A binder for this site on the cytochrome c domain-containing protein from a Flavobacteriales bacterium faces a mixed chemical problem. Aromatic and aliphatic side chains lie among charged ones, on a surface made of both helices and loops. Covering nonpolar groups is generally favorable, but any polar group that loses its water in the process needs a new partner.

The target sequence, possibly one domain of the protein: MIRTILLLGAFVVLLSLDRAGEPWTAPPEADRMKDPMAGDPKAAVRGAKVFRSLCWTCHGVEGRGDGPNATVLKVKPADLGSGPVQQQTNGALYWKITHGRGEMASYEQVLSREDRWALAHYIRTLAHP

The starting design, a three-helix minibinder of 63 residues: MPDYIRRNPRLYREFERVAARFAKKLGLDDEEVERPLKLIAYYLSQGNLKGARMFLRAFKKAL

Predicted starting complex, target first:
């Protein structure tokens, strides 16, 4: 019994470490972050300025995942207007922009906290069917 | 001058030139120009020359 429990525990840890290509999911704590720009009518305008200075290089000028760097990345940039992106909370989007993963840089030291929240608001304006 | 710029002076200067041309072409304000420079500086501080060059290439293609 003890050996079986240890094997199951090791299996769970190995699955977590070995699951290359797993969908990018923010931790649950991100969903509970309070958006300091909630209800701010200027948040998306600020986010648009940040986006056109940086994010278009991979995500494209309309956020469709078709920026000039898309063809040289190993993982296709997300279509930011897509359902899977738009179903995420603003906290989850902020968390991902803050920490990055793989070829998407961490923006924690490049963008202010306010810029990162403003990007989440701008991403909402990119929604499409 | 920060160490990461001293170690990569040609690449950083090339990016400054490209960013200035991009700003002029699109009428970007100072903050909009500063952000890509900070990103390049960050890539250089991490030793990520591939990231820095990839981002520079995107800006060059936009010109």
């Amino acid at each position: 019994m003890i050996r079986t429990i240890l094997l199951l525990g090791a299996f769970v840890v190995l699955l977590s470490l070995d699951r290359a290509g797993e969908p990018w999911t923010a931790p649950p704590e991100a969903d509970r972050m309070k958006d300091p720009m909630a209800g701010d009518p200027k948040a998306a305008v600020r986010g648009a300025k940040v986006f056109r200075s940086l994010c278009w290089t991979c995500h494209g000028v309309e956020g469709r995942g078709d920026g000039p760097n898309a063809t040289v990345l190993k993982v296709k940039p997300a279509d930011l207007g897509s359902g899977p992106v738009q179903q995420q909370t603003n906290g989850a989007l902020y968390w991902k922009i803050t920490h990055g993963r793989g070829e998407m840089a961490s923006y924690e030291q490049v963008l202010s906290r306010e810029d990162r929240w403003a990007l989440a608001h701008y991403i909402r304006t990119l929604a499409h069917p | 001058m920060p160490d990461y710029i001293r170690r990569n002076p040609r690449l950083y200067r090339e990016f400054e030139r490209v960013a200035a041309r991009f700003a002029k072409k699109l009428g970007l304000d100072d903050e909009e120009v500063e952000r890509p420079l900070k990103l390049i500086a960050y890539y250089l501080s991490q030793g990520n020359l591939k990231g820095a060059r990839m981002f520079l290439r995107a800006f060059k293609k936009a010109l």

Structures and effects on binding here are all computed, so treat them as plausible estimates rather than measurements. Each candidate is made from, and compared with, the best design so far, called the incumbent.

We begin with L26H/K50R, a predicted gain. In the binder's third helix, Lys50 has no stable partner, whereas Arg50 forms a salt bridge with target Glu103 and a hydrogen bond to the backbone of target Val72. Arginine's broad guanidinium group suits such double duty. Position 26, in the first helix, only grazes target Arg52 as either leucine or histidine. Arg50 offers the more visible explanation, but the edits are not tested separately. Both pass into the new incumbent.

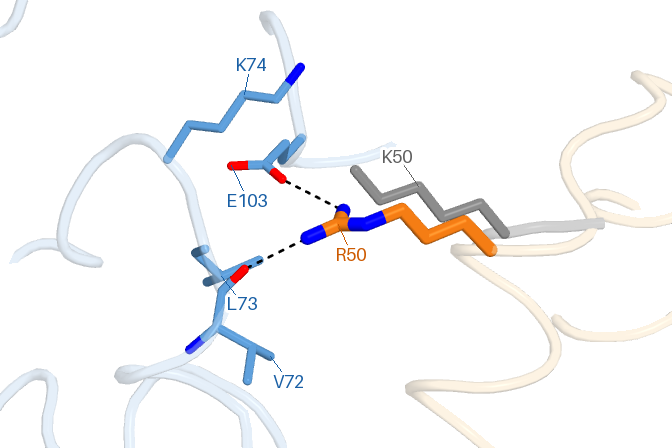
K50R beside target Val72, Leu73, Lys74 and Glu103, with the old side chain gray, the new one orange and target residues blue. Only one of the repeated predictions is pictured each time, with dashes for its possible hydrogen bonds; some don't hold up in repeat predictions, and the text doesn't count them.

F22V/L28R/F59D gives a predicted loss and is set aside. Binder Phe22 and Phe59, from the first and third helices, both rest against target Trp56, and Phe59 also meets target Thr57. Val22 no longer reaches the target, and Asp59 only brushes the tryptophan. In the binder's loop, Leu28 lies against target Arg52; Arg28 bonds to that residue's backbone but brings positive charges together. Lost aromatic packing and repulsion may both contribute.

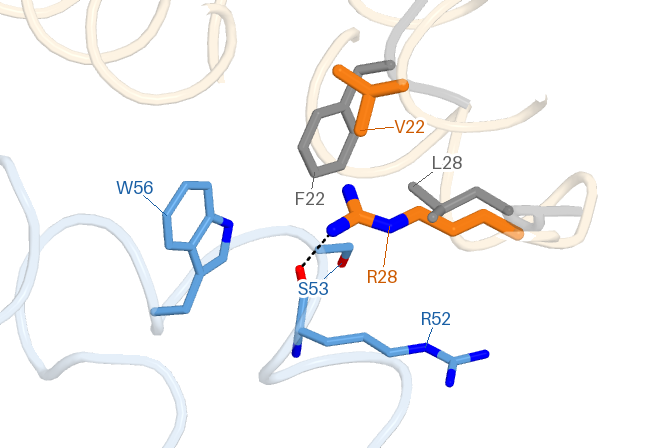
L28R and F22V with target Arg52, Ser53 and Trp56.

The single edit F55K also brings a predicted loss. Phe55, in the binder's third helix, covers target Leu54 and Thr57. Lysine leaves them and makes only glancing contact with target Glu103, Ala105 and Tyr107, while binder Arg50 loses its backbone hydrogen bond. A flexible, charged chain is probably a poor substitute for a ring on this largely nonpolar patch. The incumbent stands.

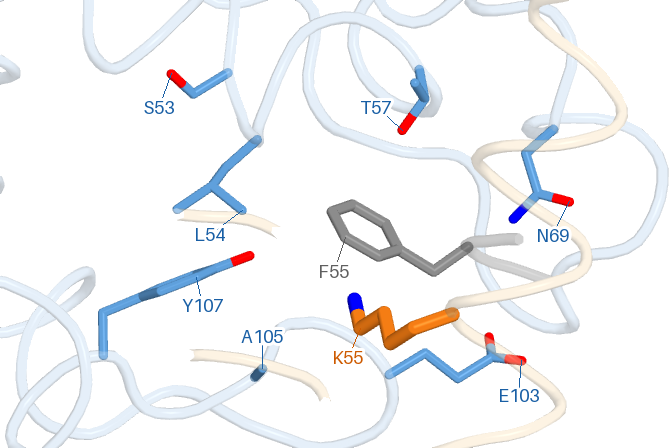
F55K among target residues including Leu54, Thr57, Glu103 and Tyr107.

With P36S/K38R/Y42H, all in the second helix, the result is a large predicted gain. Pro36 touches target Leu54, whereas Ser36 hydrogen-bonds to the backbone of target Ser53; removing proline may also relax the helix. Lys38 hardly reaches target Val110, but Arg38 bonds to its backbone. His42 lies against target Gln109 and Val110, as the tyrosine does.

The neighbors adjust too. Binder Gly27 and Glu32 gain backbone hydrogen bonds with target Arg52 and Ser53, respectively, and binder Glu31 exchanges its proximity to negatively charged target Asp115 for a salt bridge with target Lys49. Binder Arg35 gives up some packing. The whole segment seems to seat better, though no single edit can be credited. All three are carried forward.

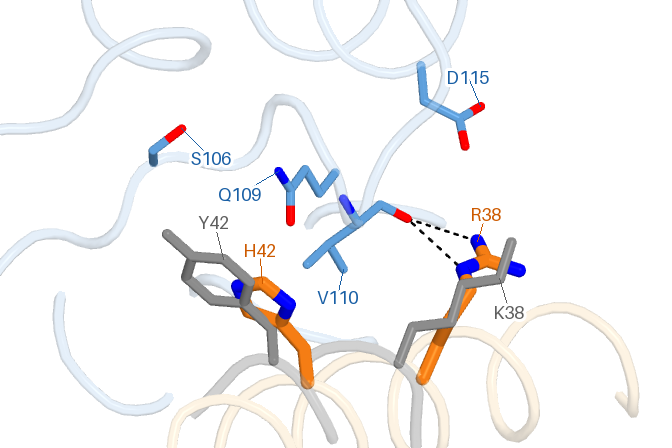
Y42H and K38R with target Ser106, Gln109, Val110 and Asp115.

R38K reverses one of those edits and leaves predicted binding essentially unchanged. Lysine loses the hydrogen bond to the backbone of target Val110 but still leans on that residue. This suggests that the preceding gain does not depend on that bond. The incumbent keeps Arg38.

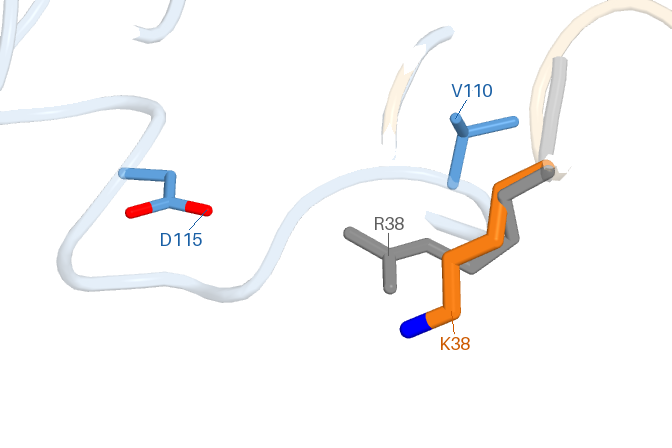
R38K near target Val110 and Asp115.

Next comes P9I, in the first helix, and a predicted gain. Neither residue makes lasting contact with the target, so the contacts do not explain it. Proline lacks the amide hydrogen used in helical hydrogen bonding, and replacing it might steady the binder's own fold. Ile9 joins the incumbent.

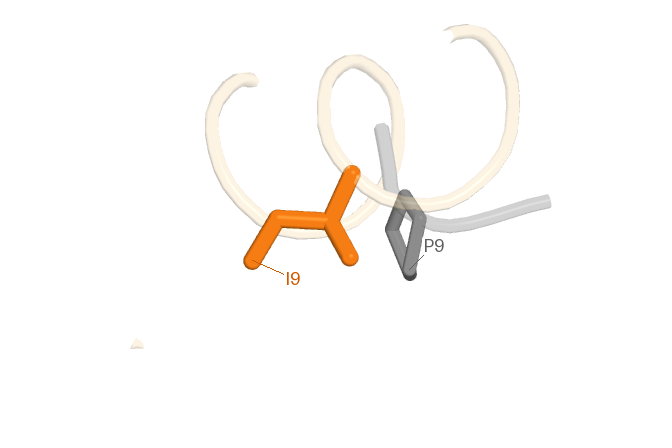
P9I, with no target residue close enough to be drawn.

E32D, in the second helix, is neutral in the prediction. Binder Glu32 lies along target Lys49, pairs with target Arg52 and makes a backbone hydrogen bond to target Ser53. The shorter aspartate retains only the Lys49 contact. Among other shifts, binder His26 picks up a hydrogen bond to Arg52, which, with the conserved negative charge, may compensate. Glu32 stays.

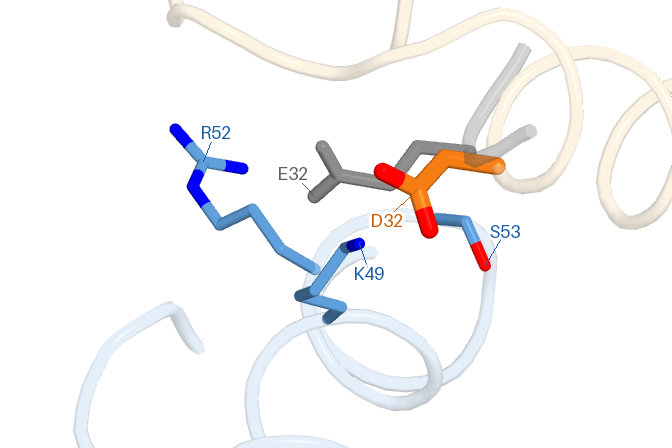
E32D with target Lys49, Arg52 and Ser53.

The candidate D29E/M54F/A58R produces a large predicted loss and is dropped. In the incumbent, loop residue Asp29 pairs with target Lys49. On the third helix, Met54 fits against target Asn69, Val72 and Leu73, and Ala58 against target Thr57 and Pro68. The candidate cannot be placed reliably on the target, so its contacts are unknown. A rigid ring at 54 or a long side chain at 58 could crowd the interface, but that is inference.

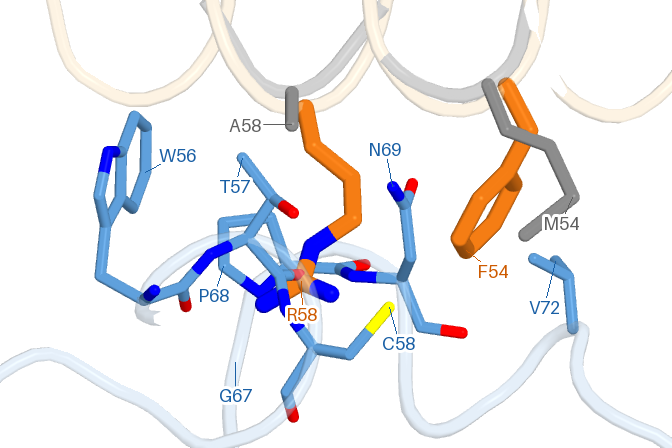
M54F and A58R laid onto the incumbent's pose, near target residues including Thr57, Pro68, Asn69 and Val72.

For E32W/R57M, the predicted loss is again large. Tryptophan removes the binder carboxylate that pairs with target Arg52 and adds considerable bulk. Methionine cannot reproduce the hydrogen bonds from binder Arg57, in the third helix, to target Asn69 and the backbone of target Pro68. No dependable complex emerges, and this candidate alone cannot apportion the damage. Neither edit is kept.

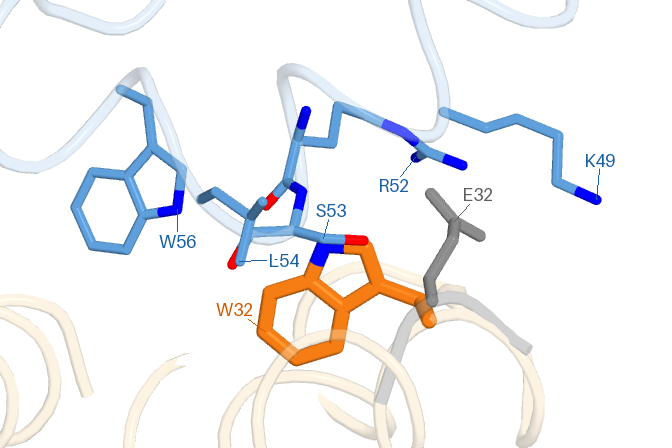
E32W laid onto the incumbent's pose, with target Lys49, Arg52, Ser53, Leu54 and Trp56.

R57N makes no appreciable difference to predicted binding. Asparagine gives up the bonds to target Pro68 and Asn69 and finds no steady replacement. Hydrogen bonds often yield little net benefit when water can satisfy the same groups. Binder Arg57 stays, but it appears dispensable, which shifts suspicion toward E32W in the previous candidate.

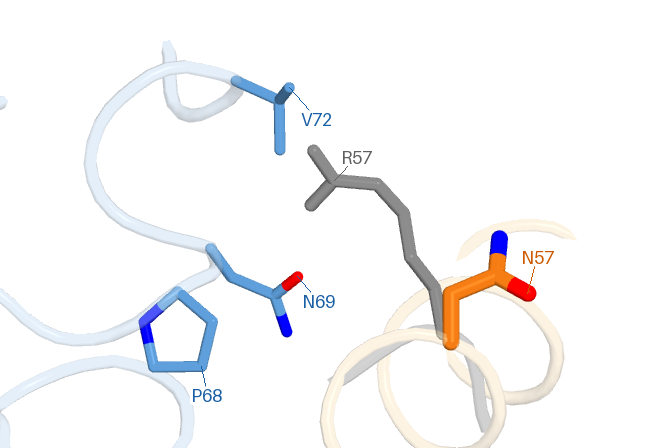
R57N beside target Pro68, Asn69 and Val72.

E31S/R35V/F55I leads to a large predicted loss. In the second helix, binder Glu31 and Arg35 form salt bridges with target Lys49 and Asp115, respectively. Ser31 merely skims the lysine, and Val35 settles against target Ser53 and Leu54 with no charge to offer. In the third helix, Ile55 keeps the phenylalanine's contact with target Thr57 but loses Leu54, and binder Leu39 also sheds packing. Charge pairing and nonpolar fit erode together, so either could be responsible. The incumbent is retained.

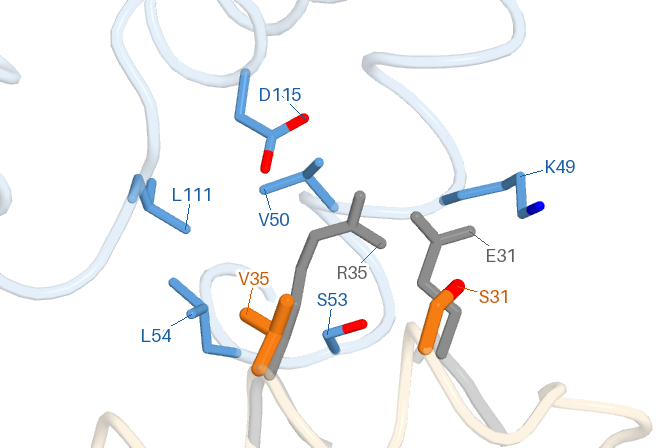
R35V and E31S with target residues including Lys49, Ser53, Leu54 and Asp115.

After L39V, the prediction is about level with the incumbent. Leu39, in the second helix, spans target Leu54, Tyr107 and Val110, while the shorter valine reaches only Leu54. Binder Arg38 loses its backbone bond, but binder Tyr43 and Arg35 gain hydrogen bonds to target Tyr107 and Ser53. The neighbors apparently make up for a smaller nonpolar residue. Leu39 remains.

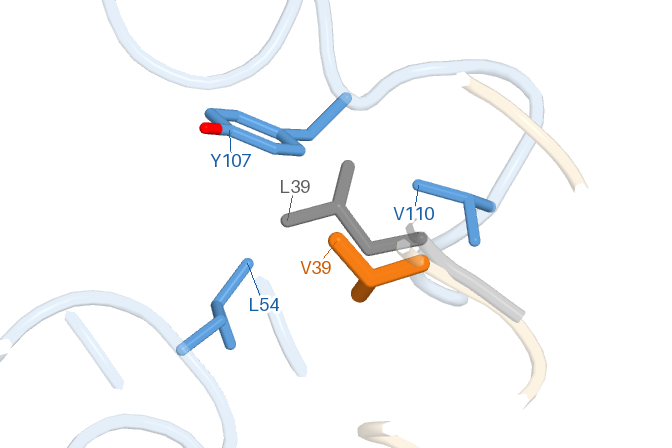
L39V facing target Leu54, Tyr107 and Val110.

E32N/A58L results in a large predicted loss and is not adopted. Asparagine removes the negative charge facing target Lys49 and Arg52, and leucine adds bulk where binder Ala58 sits against target Thr57 and Pro68. Either change could disturb the fit, but the modelled complex is too uncertain to show new contacts.

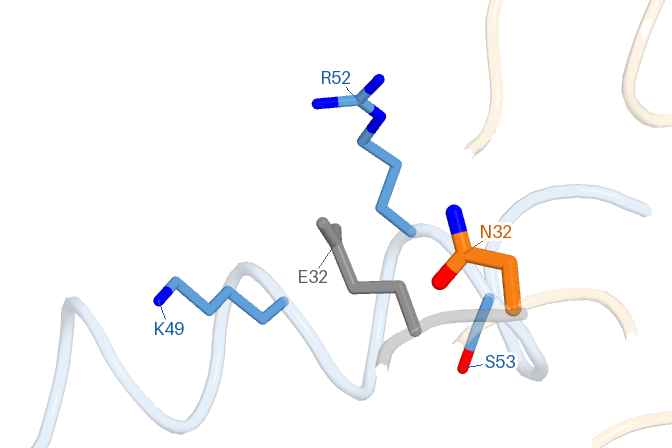
E32N with target Lys49, Arg52 and Ser53.

The pair A20K/K61E yields neither a predicted gain nor a loss. Position 20, in the first helix, has no steady target partner before or after. Position 61, in the third, just brushes target Pro68 with either charge. Both are probably too peripheral to matter much, and the incumbent is unchanged.

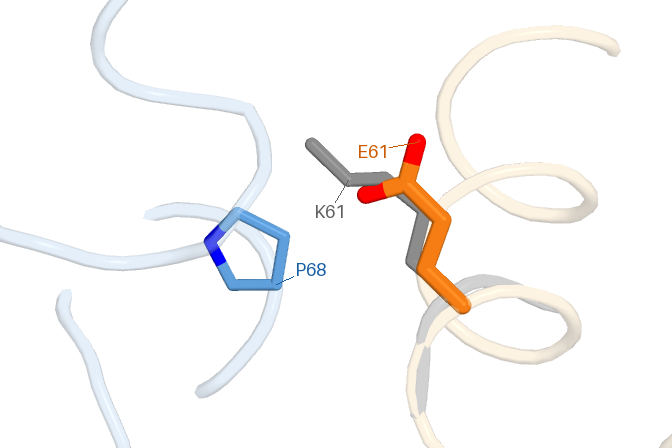
K61E near target Pro68.

From L39S/A58E/F59Y comes a large predicted loss. Each edit adds polarity to a packing position in the binder: Leu39 against target Leu54, Tyr107 and Val110, Ala58 against target Thr57 and Pro68, and Phe59 against target Trp56 and Thr57. Burying unpartnered polar groups is a plausible cost, although no trustworthy placement is available to check it. The candidate is discarded.

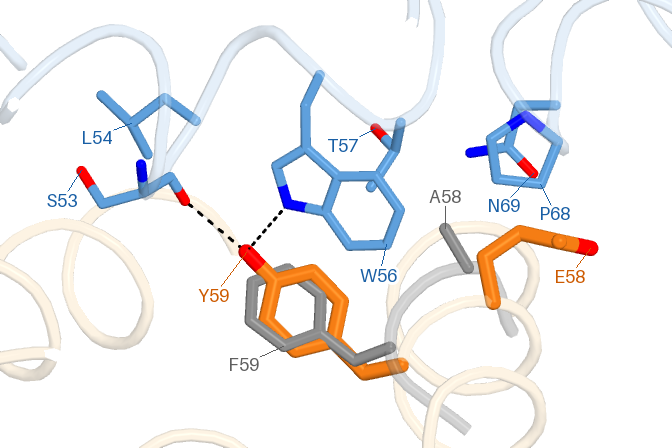
A58E and F59Y with target residues including Trp56, Thr57 and Pro68.

E32R, on its own, causes a large predicted loss. It replaces the binder's carboxylate with a longer, positive side chain next to target Lys49 and Arg52, and the binder no longer has a well-defined position. Since aspartate is tolerated here, charge repulsion is a reasonable reading, perhaps compounded by size. That also fits the losses in candidates carrying Trp32 or Asn32. Glu32 is retained.

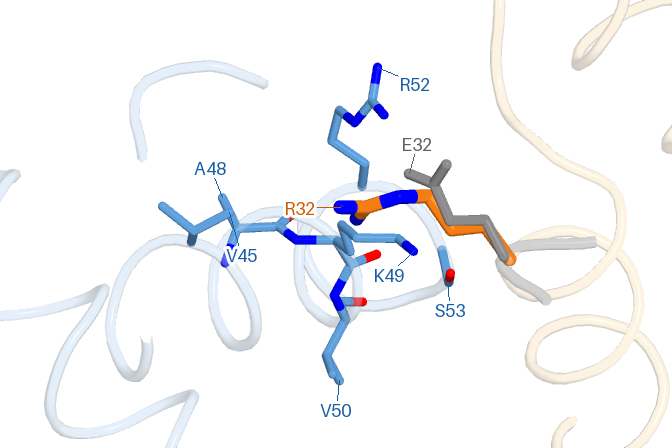
E32R laid onto the incumbent's pose, among target residues including Lys49, Arg52 and Ser53.

The best design of the series carries P9I/L26H/P36S/K38R/Y42H/K50R. It shows a large predicted gain over the start, and its interface is modelled with confidence.

Its sequence: MPDYIRRNIRLYREFERVAARFAKKHGLDDEEVERSLRLIAHYLSQGNLRGARMFLRAFKKAL

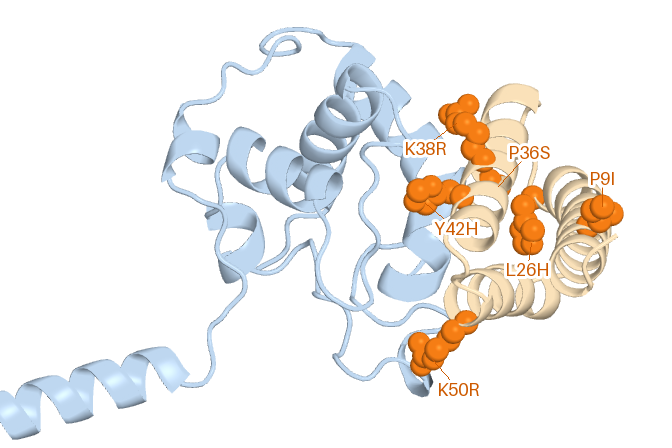
The whole final complex, with the target pale blue, the binder pale orange and side chains that differ from the start as orange spheres.

The predictions favor a binder that presents its second and third helices with a nonpolar center and matched charges around it. The clearest preferences, each supported by an isolated edit, are an acidic residue at 32, facing target Lys49 and Arg52, and phenylalanine rather than lysine at 55, over target Leu54 and Thr57. Grouped edits suggest keeping aromatic rings at 22 and 59 against target Trp56, along with binder Glu31 and Arg35 for target Lys49 and Asp115. Position 39 accepts leucine or valine. Position 58 probably needs to stay small, since every enlargement accompanies a large predicted loss, though always alongside other edits.

Binder Ser36 and Arg50, which hydrogen-bond to the target's backbone, belong to favored combinations, and isoleucine is preferred to proline at 9, away from the interface. Positions 20, 38, 57 and 61 tolerate the substitutions tried. For predicted binding, avoid positive charge at 32 or 55, and be wary of bulk at 58 or polar groups in place of the nonpolar contacts at 39 and 59.